User: What is the target, and where does the binder sit?

Model: It is a tRNA N(3)-methylcytidine methyltransferase from Pentapetalae plants, possibly just one domain. The binder, a nanobody, covers a patch of loops, strands and helix. All structures and effects discussed here come from computation, not measurement.

User: Here are the sequences, numbered sequentially rather than by an antibody scheme.

Target: MAAAISVTPLVPYNRKRRPSAVKLRCYNGVEEDRKQWEKFYKRHQNKFFKDRHYLEKDWGHYFCHPKVLLEAGCGAGNTIFPLAKKYPQLYIHACDFSHHAVTLVKSHPNFRKDQINVFVCNIAEENLCDHIMPASVDIVTLVFTLSAVSPEKMPIIIQNLGLVLKPNGHVLFRDYAIGDYAQTMLMNKNQVISENFYFRGDGTCSYYFSEDFLSRLFERAGFVVVDVNTYNKEIINRARNITMQRRWIRAVFRRP

Starting nanobody, our first reference: QVQLQESGGGLVQAGGSLRLSCAASGRTSDIIFMGWFRQAPGKEREFVATINLRVDNTYYTDSVKGRFTISRDNAKNTVYLQMNSLKPDDTAVYYCAATDTARGAPYRESGYDYWGQGTQVTVSS

Predicted structure:
């Protein structure tokens, strides 16, 4: 859940910062990305994504039986803990490349060592099969994780997920969509790294997905597209007297 | 703490069957994996089979797939290993093992916290 940032902008609206070497570190997606996400979790330990209703409303039927779930990019547990509470029969693997994020999960009041196997793993660099038995996972949740990774690393990540998924297992995906308010702000501040990929002022990165790009990305890795939808929400920030059109994509992919 | 007691070992002819039982006592409500390892004379202890008690997923080493079946009885906190088509190479002390901690690699000996004393299985030709 490293990328499961609140709909309240983490992009520094009204902050003015010149591009720096931090931009390059984020883009390269290795130890520099780890350092930036470690700093993020230290600063925002109590600030987490608030809207979780889609887990029940749209995805509930994936979780209502005893299943093995992997949350790739679990962050501080904003997705896995509501799921673990609602669906106590789930057996959960959770990973993040941030040591601090994993520490937050292990120290969470609702952490259950008999239900949740949480570990540090950079899924862009390390083989998930070193941590999880191959072909053993029913469901992968990939929520605000892939957007935090440079686009050239995305195919490797999706391939890695495929190694641990069972045949007919599913990837449940939610992330930022093209046309989101935050994308426009980053473009206007000239924080572009590459097409649809931006540097944020907090040392992290964000990619904004089109349905076509996302579908092709998974299809090239051998997945079947089950569902891909973009949705919009108007968010009003009364403190700043602004109206933000937020756009997200949700998708379901199946390993044949 | 958790205590494990194996039973059901013995002497059997090649091609025969045995059923091992492992009864758990003590603080058993948190156990997530229960399974079997075996050790032949002069060899390292090796994984045989385990079951994830939360989701009922079962795992087997390749040499026993299709011949051995692991199952459980939650009412009795007991796990069974049904061993069919036994071979002399299956001769070993069979150990029950359990853990109360979620694992990604349930075939590793280091992932198990509680161990029984073992039961001898001898398969004669």
């Amino acid at each position: 859940m490293a990328a499961a940032i609140s709909v309240t902008p983490l992009v520094p609206y009204n902050r003015k910062r010149r591009p720096s070497a931090v931009k390059l570190r984020c883009y390269n997606g290795v130890e520099e990305d780890r350092k930036q996400w470690e700093k993020f979790y230290k600063r925002h330990q109590n600030k987490f994504f608030k809207d979780r209703h889609y887990l029940e409303k749209d995805w509930g039927h994936y979780f209502c039986h005893p299943k093995v779930l992997l949350e790739a990019g679990c962050g501080a547990g904003n997705t896995i803990f509501p799921l673990a509470k609602k669906y106590p029969q789930l057996y959960i693997h959770a990973c993040d490349f941030s040591h601090h994020a994993v520490t937050l999960v292990k120290s969470h009041p609702n952490f259950r060592k008999d239900q949740i196997n949480v570990f540090v793993c950079n899924i862009a660099e390390e083989n998930l099969c070193d941590h999880i038995m191959p072909a053993s996972v029913d469901i992968v949740t990939l929520v605000f994780t892939l957007s935090a990774v440079s686009p050239e690393k995305m195919p490797i990540i999706i391939q890695n997920l495929g190694l641990v998924l069972k045949p007919n297992g599913h990837v449940l995906f939610r992330d930022y969509a093209i046309g989101d308010y935050a994308q426009t702000m980053l473009m206007n501040k000239n924080q572009v790294i590459s097409e649809n990929f931006y540097f944020r002022g907090d040392g992290t990165c964000s990619y904004y997905f089109s349905e076509d790009f996302l579908s092709r990305l998974f299809e090239r890795a051998g997945f079947v597209v089950v569902d891909v939808n973009t949705y919009n929400k108007e968010i009003i920030n009364r403190a700043r007297n602004i109206t933000m059109q937020r756009r997200w994509i949700r998708a379901v992919f199946r390993r044949p | 703490q958790v205590q494990l007691q194996e039973s059901g070992g013995g002497l059997v002819q090649a091609g025969g069957s045995l059923r091992l039982s492992c009864a758990a006592s003590g603080r058993t409500s948190d156990i997530i994996f229960m399974g079997w390892f075996r050790q032949a004379p002069g060899k390292e202890r090796e994984f045989v089979a385990t079951i994830n008690l939360r989701v009922d997923n079962t795992y087997y080493t390749d040499s026993v797939k299709g011949r051995f079946t692991i199952s459980r009885d939650n009412a009795k906190n007991t796990v069974y290993l049904q061993m069919n088509s036994l071979k002399p190479d299956d001769t070993a002390v069979y150990y029950c093992a359990a853990t109360d901690t979620a694992r990604g690699a349930p075939y590793r000996e280091s992932g198990y916290d509680y161990w029984g004393q073992g039961t001898q299985v001898t398969v004669s030709s």

The first candidate is R108L, in CDR3, where Arg108 grazes target Asp130. Is its predicted effect enhancing, neutral or detrimental?

Model: Strongly detrimental. No reliable pose emerges, which so faint a contact doesn't explain.

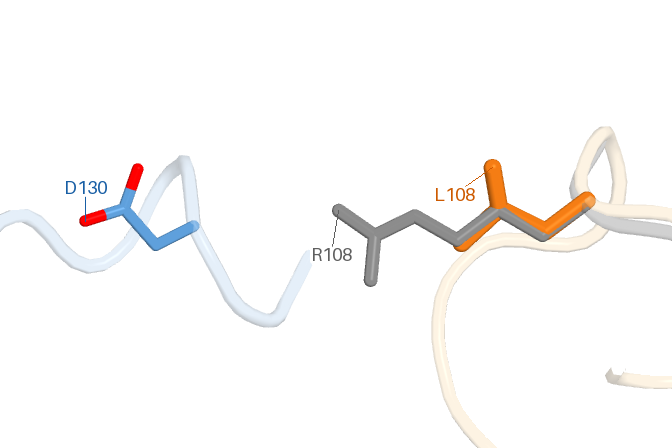
R108L overlaid on the reference pose near target Asp130, with old side chains gray, new ones orange and target residues blue. Only one of the repeated predictions is pictured each time, with dashes for its possible hydrogen bonds; the discussion ignores those that don't recur across predictions.

User: In CDR1, Ile32 and Phe33 both rest against target Tyr91. How does I32L/F33T change binding?

Model: It erodes predicted binding. Leu32 touches target Tyr91 and Asp114, but Thr33 has no lasting contact. Losing the aromatic ring may outweigh new hydrogen bonds elsewhere, though neither replacement is isolated.

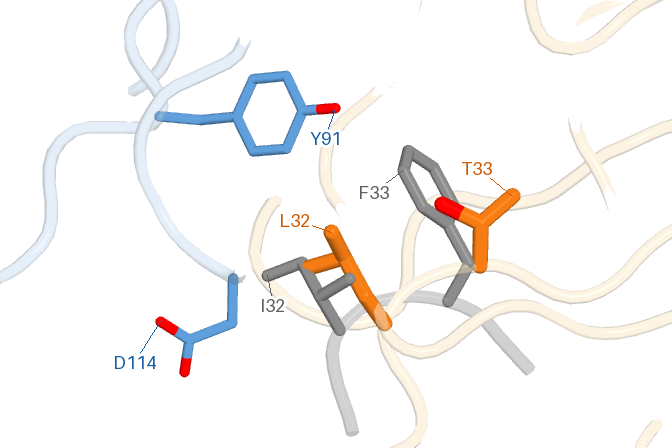
I32L/F33T beside target Tyr91 and Asp114.

User: In CDR3, Thr101 brushes target Lys113. Ala102 bonds backbone to backbone with that lysine and nestles against target Tyr91, Ile116 and Asn117. Does T101P/A102V at least match the reference?

Model: No, it is predicted to fall far short, with no dependable pose. Proline may distort the loop, or valine may crowd alanine's niche.

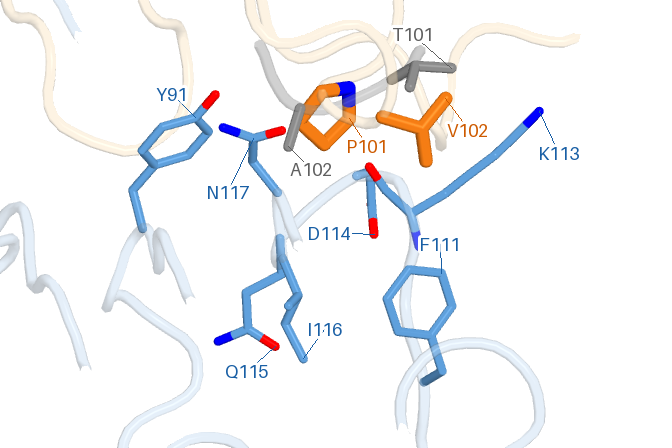
T101P/A102V overlaid on the reference pose near target Tyr91, Lys113, Ile116 and Asn117.

User: Phe33 leans on target Tyr91, and CDR2's Tyr59 on target Met133. Is F33G/Y59M better, worse or equivalent?

Model: Much worse in the prediction, and its placement is uncertain. Removing both rings probably strips away hydrophobic support.

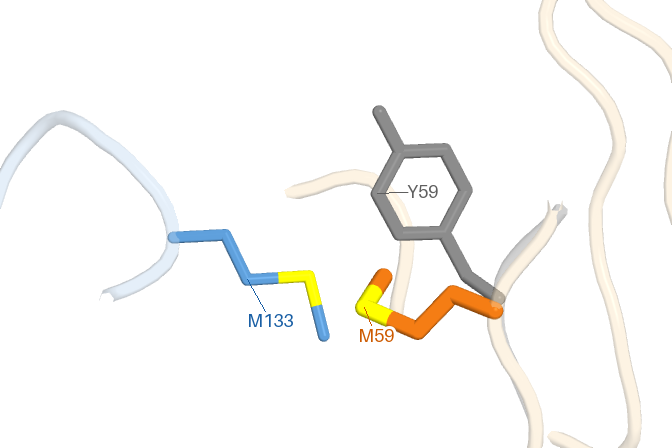
Y59M overlaid on the reference pose beside target Met133.

User: CDR1's Asp30 lies near target Asp114, also negative, while Ile32 touches target Tyr91. Would you keep D30R/I32V?

Model: Keep it as the new reference; predicted binding improves. Arg30 forms a salt bridge with target Asp114, despite nearby target Arg112, and Val32 contacts target Tyr91 and Asp114. Turning repulsion into attraction plausibly helps, though valine may contribute.

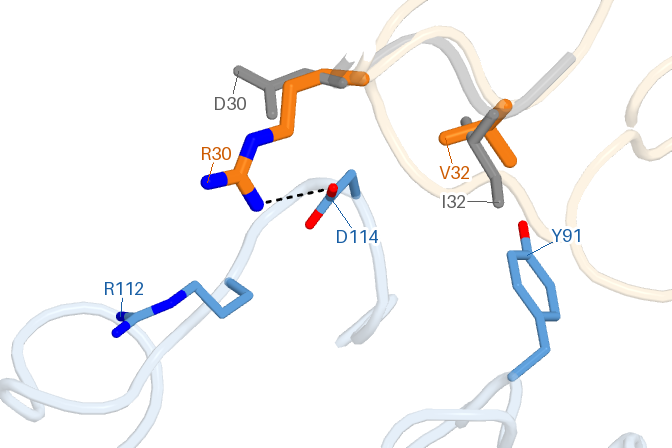
D30R/I32V with target Tyr91, Arg112 and Asp114.

User: CDR3's Asp100 makes a salt bridge with target Lys113, which Thr101 skims. Does D100S/T101S do anything to binding?

Model: Yes, it weakens modelled binding. Both serines only graze that lysine, so the lost charge pair is a likely cause.

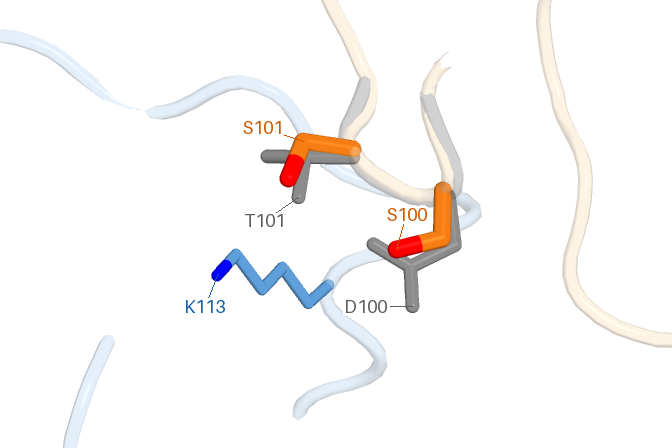
D100S/T101S beside target Lys113.

User: CDR2's Arg54 lies against target Tyr91 and Gln115, and CDR3's Tyr107 against target Met133. How would you classify R54F/Y107E?

Model: Predicted to be severely detrimental, with no trustworthy pose. Phenylalanine cannot hydrogen-bond like arginine, and glutamate suits methionine poorly; either could matter.

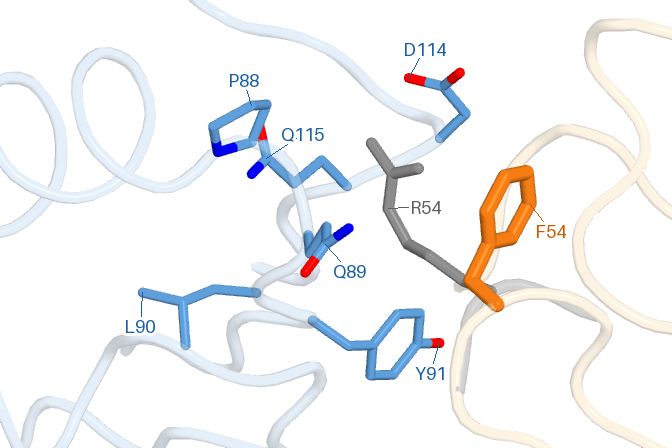
R54F overlaid on the reference pose near target Pro88, Tyr91, Asp114 and Gln115.

User: CDR3's Ala105 hardly reaches target His131. What does A105L do to binding?

Model: It boosts predicted binding and becomes the reference. Leu105 packs against target His131, Ile132 and Met133, apparently covering a largely hydrophobic surface that alanine leaves open.

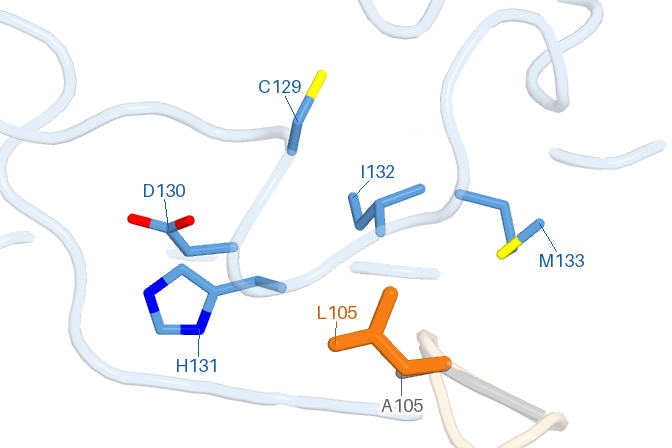
A105L with target His131, Ile132 and Met133.

User: Asp100 pairs with target Lys113, and CDR3's Gly104 shares a backbone hydrogen bond with target Met133. Does D100S/G104N hold up against the reference?

Model: No, its predicted binding is far weaker. Asn104 hydrogen-bonds to target Asn117 and touches target Phe119, but the salt bridge and backbone bond both disappear. The loop may need glycine's flexibility here.

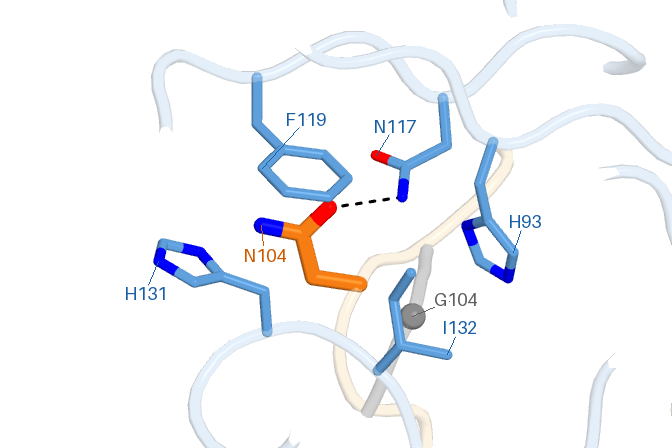
G104N near target Asn117, Phe119 and Ile132.

User: CDR3's Arg103 hydrogen-bonds through its backbone to target Tyr91. How do you rate R103T?

Model: Computed to be about equivalent, so the reference stays. Thr103 keeps that bond, suggesting arginine's side chain adds little.

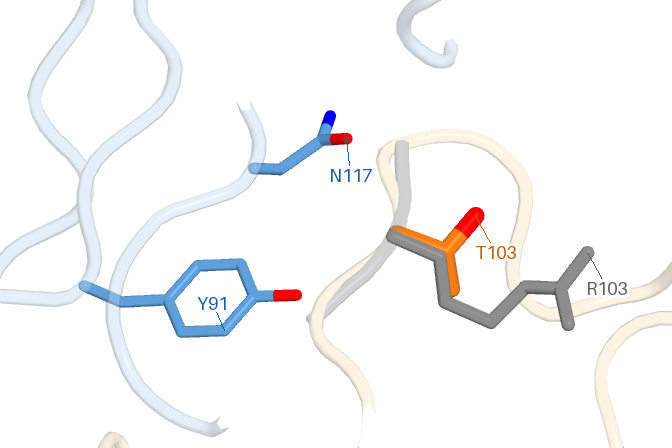
R103T with target Tyr91 and Asn117.

User: Val32 contacts target Tyr91 and Asp114, and Tyr59 contacts target Met133. Keep or drop V32I/Y59G?

Model: Drop it; predicted binding suffers. Ile32 retains only target Tyr91, and Gly59 holds nothing steadily. Either lost contact could be responsible.

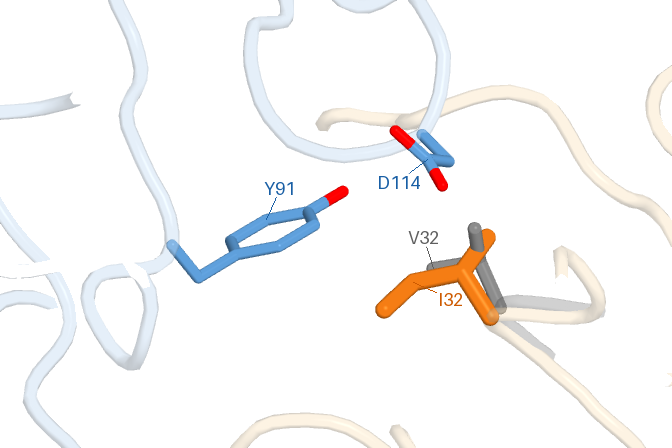
V32I beside target Tyr91 and Asp114.

User: In the current reference, Arg30 only skims target Arg112 and Asp114. Does R30K make any difference?

Model: Not really; it is predicted neutral, and arginine stays. Lys30 forms a salt bridge with target Asp114, near target Arg112, so either positive side chain seems to serve.

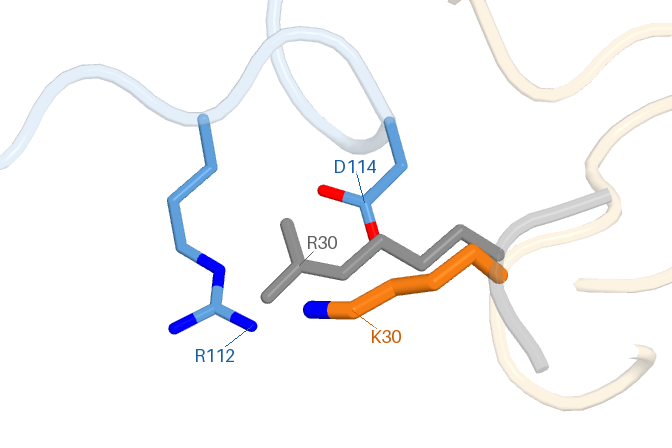
R30K with target Arg112 and Asp114.

User: Ala102 sits among target Tyr91, Gln115, Ile116 and Asn117 and bonds to target Lys113, while Arg103's backbone holds target Tyr91. Is A102N/R103K enhancing, neutral or detrimental?

Model: Highly detrimental, by prediction, leaving no credible pose. Since position 103 tolerates threonine, crowding by Asn102 is the likelier cause.

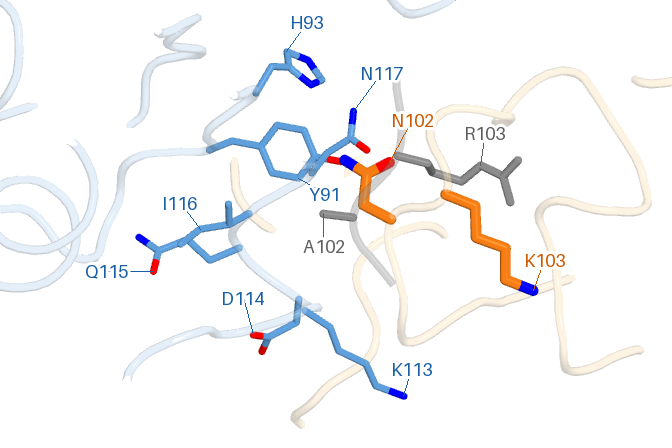
A102N/R103K overlaid on the reference pose near target Tyr91, Lys113 and Asn117.

User: How does A102V/R103G, replacing those same two residues, change binding?

Model: It sharply erodes predicted binding, and the pose is unreliable. Every candidate enlarging Ala102 fares badly, suggesting a tight niche, though each carries a second replacement; here glycine could also loosen the loop.

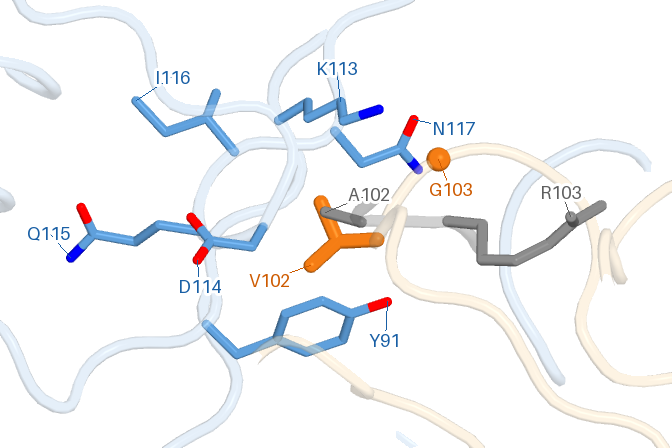
A102V/R103G with target Tyr91, Lys113, Ile116 and Asn117.

User: CDR2's Asn52 touches target Tyr91, and CDR3's Pro106 touches target Met133. I need something at least as good as the reference. Does N52L/P106V clear that bar?

Model: Yes, it is predicted to surpass the reference, and replaces it. Both positions keep their partners. Binder Asn57 gains a hydrogen bond to target Lys166, while Arg54 loses a salt bridge with target Asp114. Leucine may suit the tyrosine ring better, but the credit can't be divided.

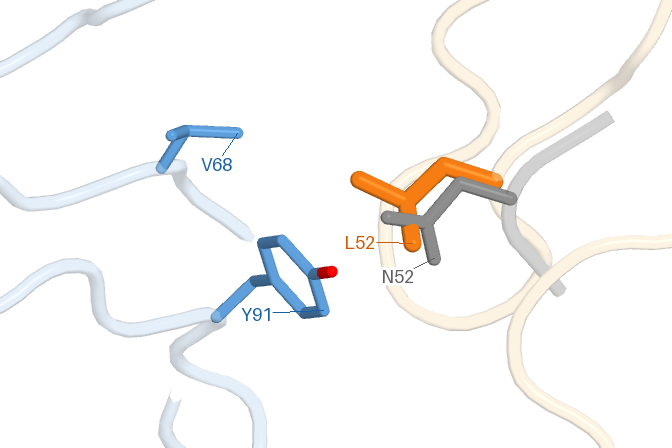
N52L near target Val68 and Tyr91.

User: Arg30 now pairs with target Asp114, and Leu105 covers target Asp130 through Met133. Is R30S/L105A better, worse or equivalent?

Model: A worse binder, as modelled. Ser30 scarcely reaches the aspartate, and Ala105 trades the packing for a backbone bond with target His131. Both losses probably count.

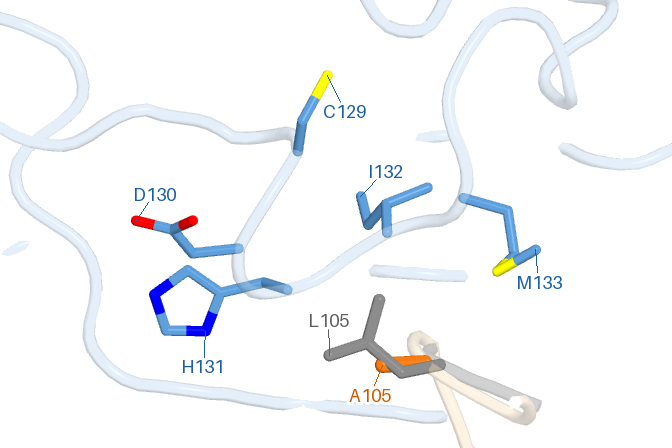
L105A with target Asp130, His131, Ile132 and Met133.

User: Phe33 rests on target Tyr91, and Leu105 on target Asp130 through Met133. Would you keep F33W/L105V?

Model: Drop it; binding is expected to suffer. Trp33 adds a hydrogen bond to target Tyr91 and reaches target Met133, but Val105 touches only target His131 and Ile132, and Asn57 loses its bond to target Lys166. Valine may be too short, or tryptophan too bulky.

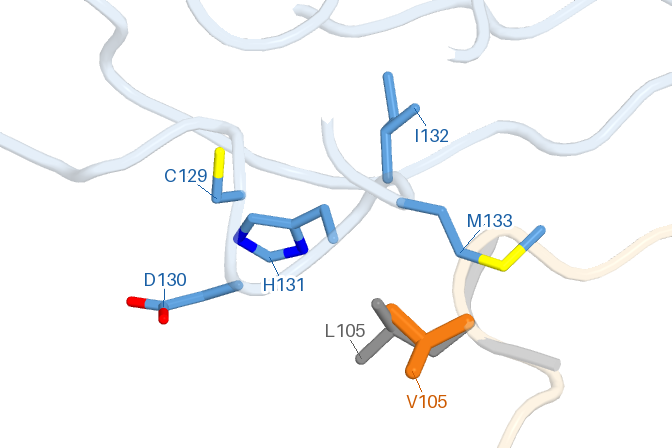
L105V with target Asp130, His131, Ile132 and Met133.

User: Which design is best overall?

Model: The one carrying D30R/I32V/N52L/A105L/P106V. It has a confidently modelled interface and is predicted to bind far better than the start.

Its sequence: QVQLQESGGGLVQAGGSLRLSCAASGRTSRIVFMGWFRQAPGKEREFVATILLRVDNTYYTDSVKGRFTISRDNAKNTVYLQMNSLKPDDTAVYYCAATDTARGLVYRESGYDYWGQGTQVTVSS

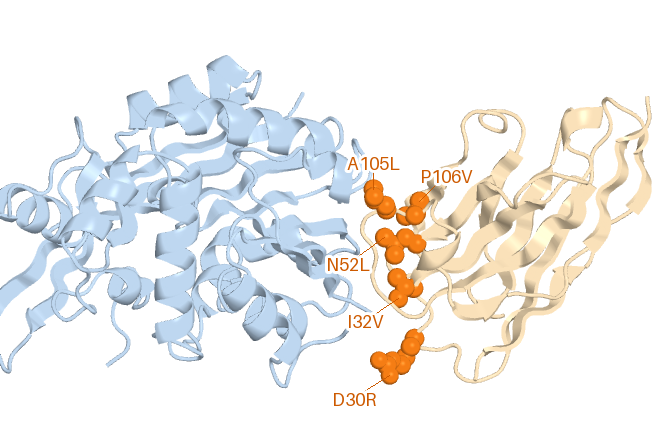
The final complex, with the target pale blue, the binder pale orange and side chains differing from the start as orange spheres.

User: What does this target want from a binder?

Model: The predictions favor hydrophobic cover on two patches. Binder Val32, Phe33, Leu52 and Ala102, along with Arg54, surround target Tyr91. Binder Tyr59, Leu105, Val106 and Tyr107 gather on target Met133, with leucine at 105 the best supported because it improves the design on its own.

They also favor complementary charges: arginine or lysine at binder position 30 for target Asp114, and aspartate at 100 for target Lys113. CDR3's backbone hydrogen bonds seem best served by small Ala102 and Gly104, while 103 accepts arginine or threonine.

They argue against leucine at 108 and, on evidence from paired replacements, against enlarging 102 or 104, shortening 105, replacing Arg54 or Asp100, or removing the aromatic rings at 33, 59 and 107.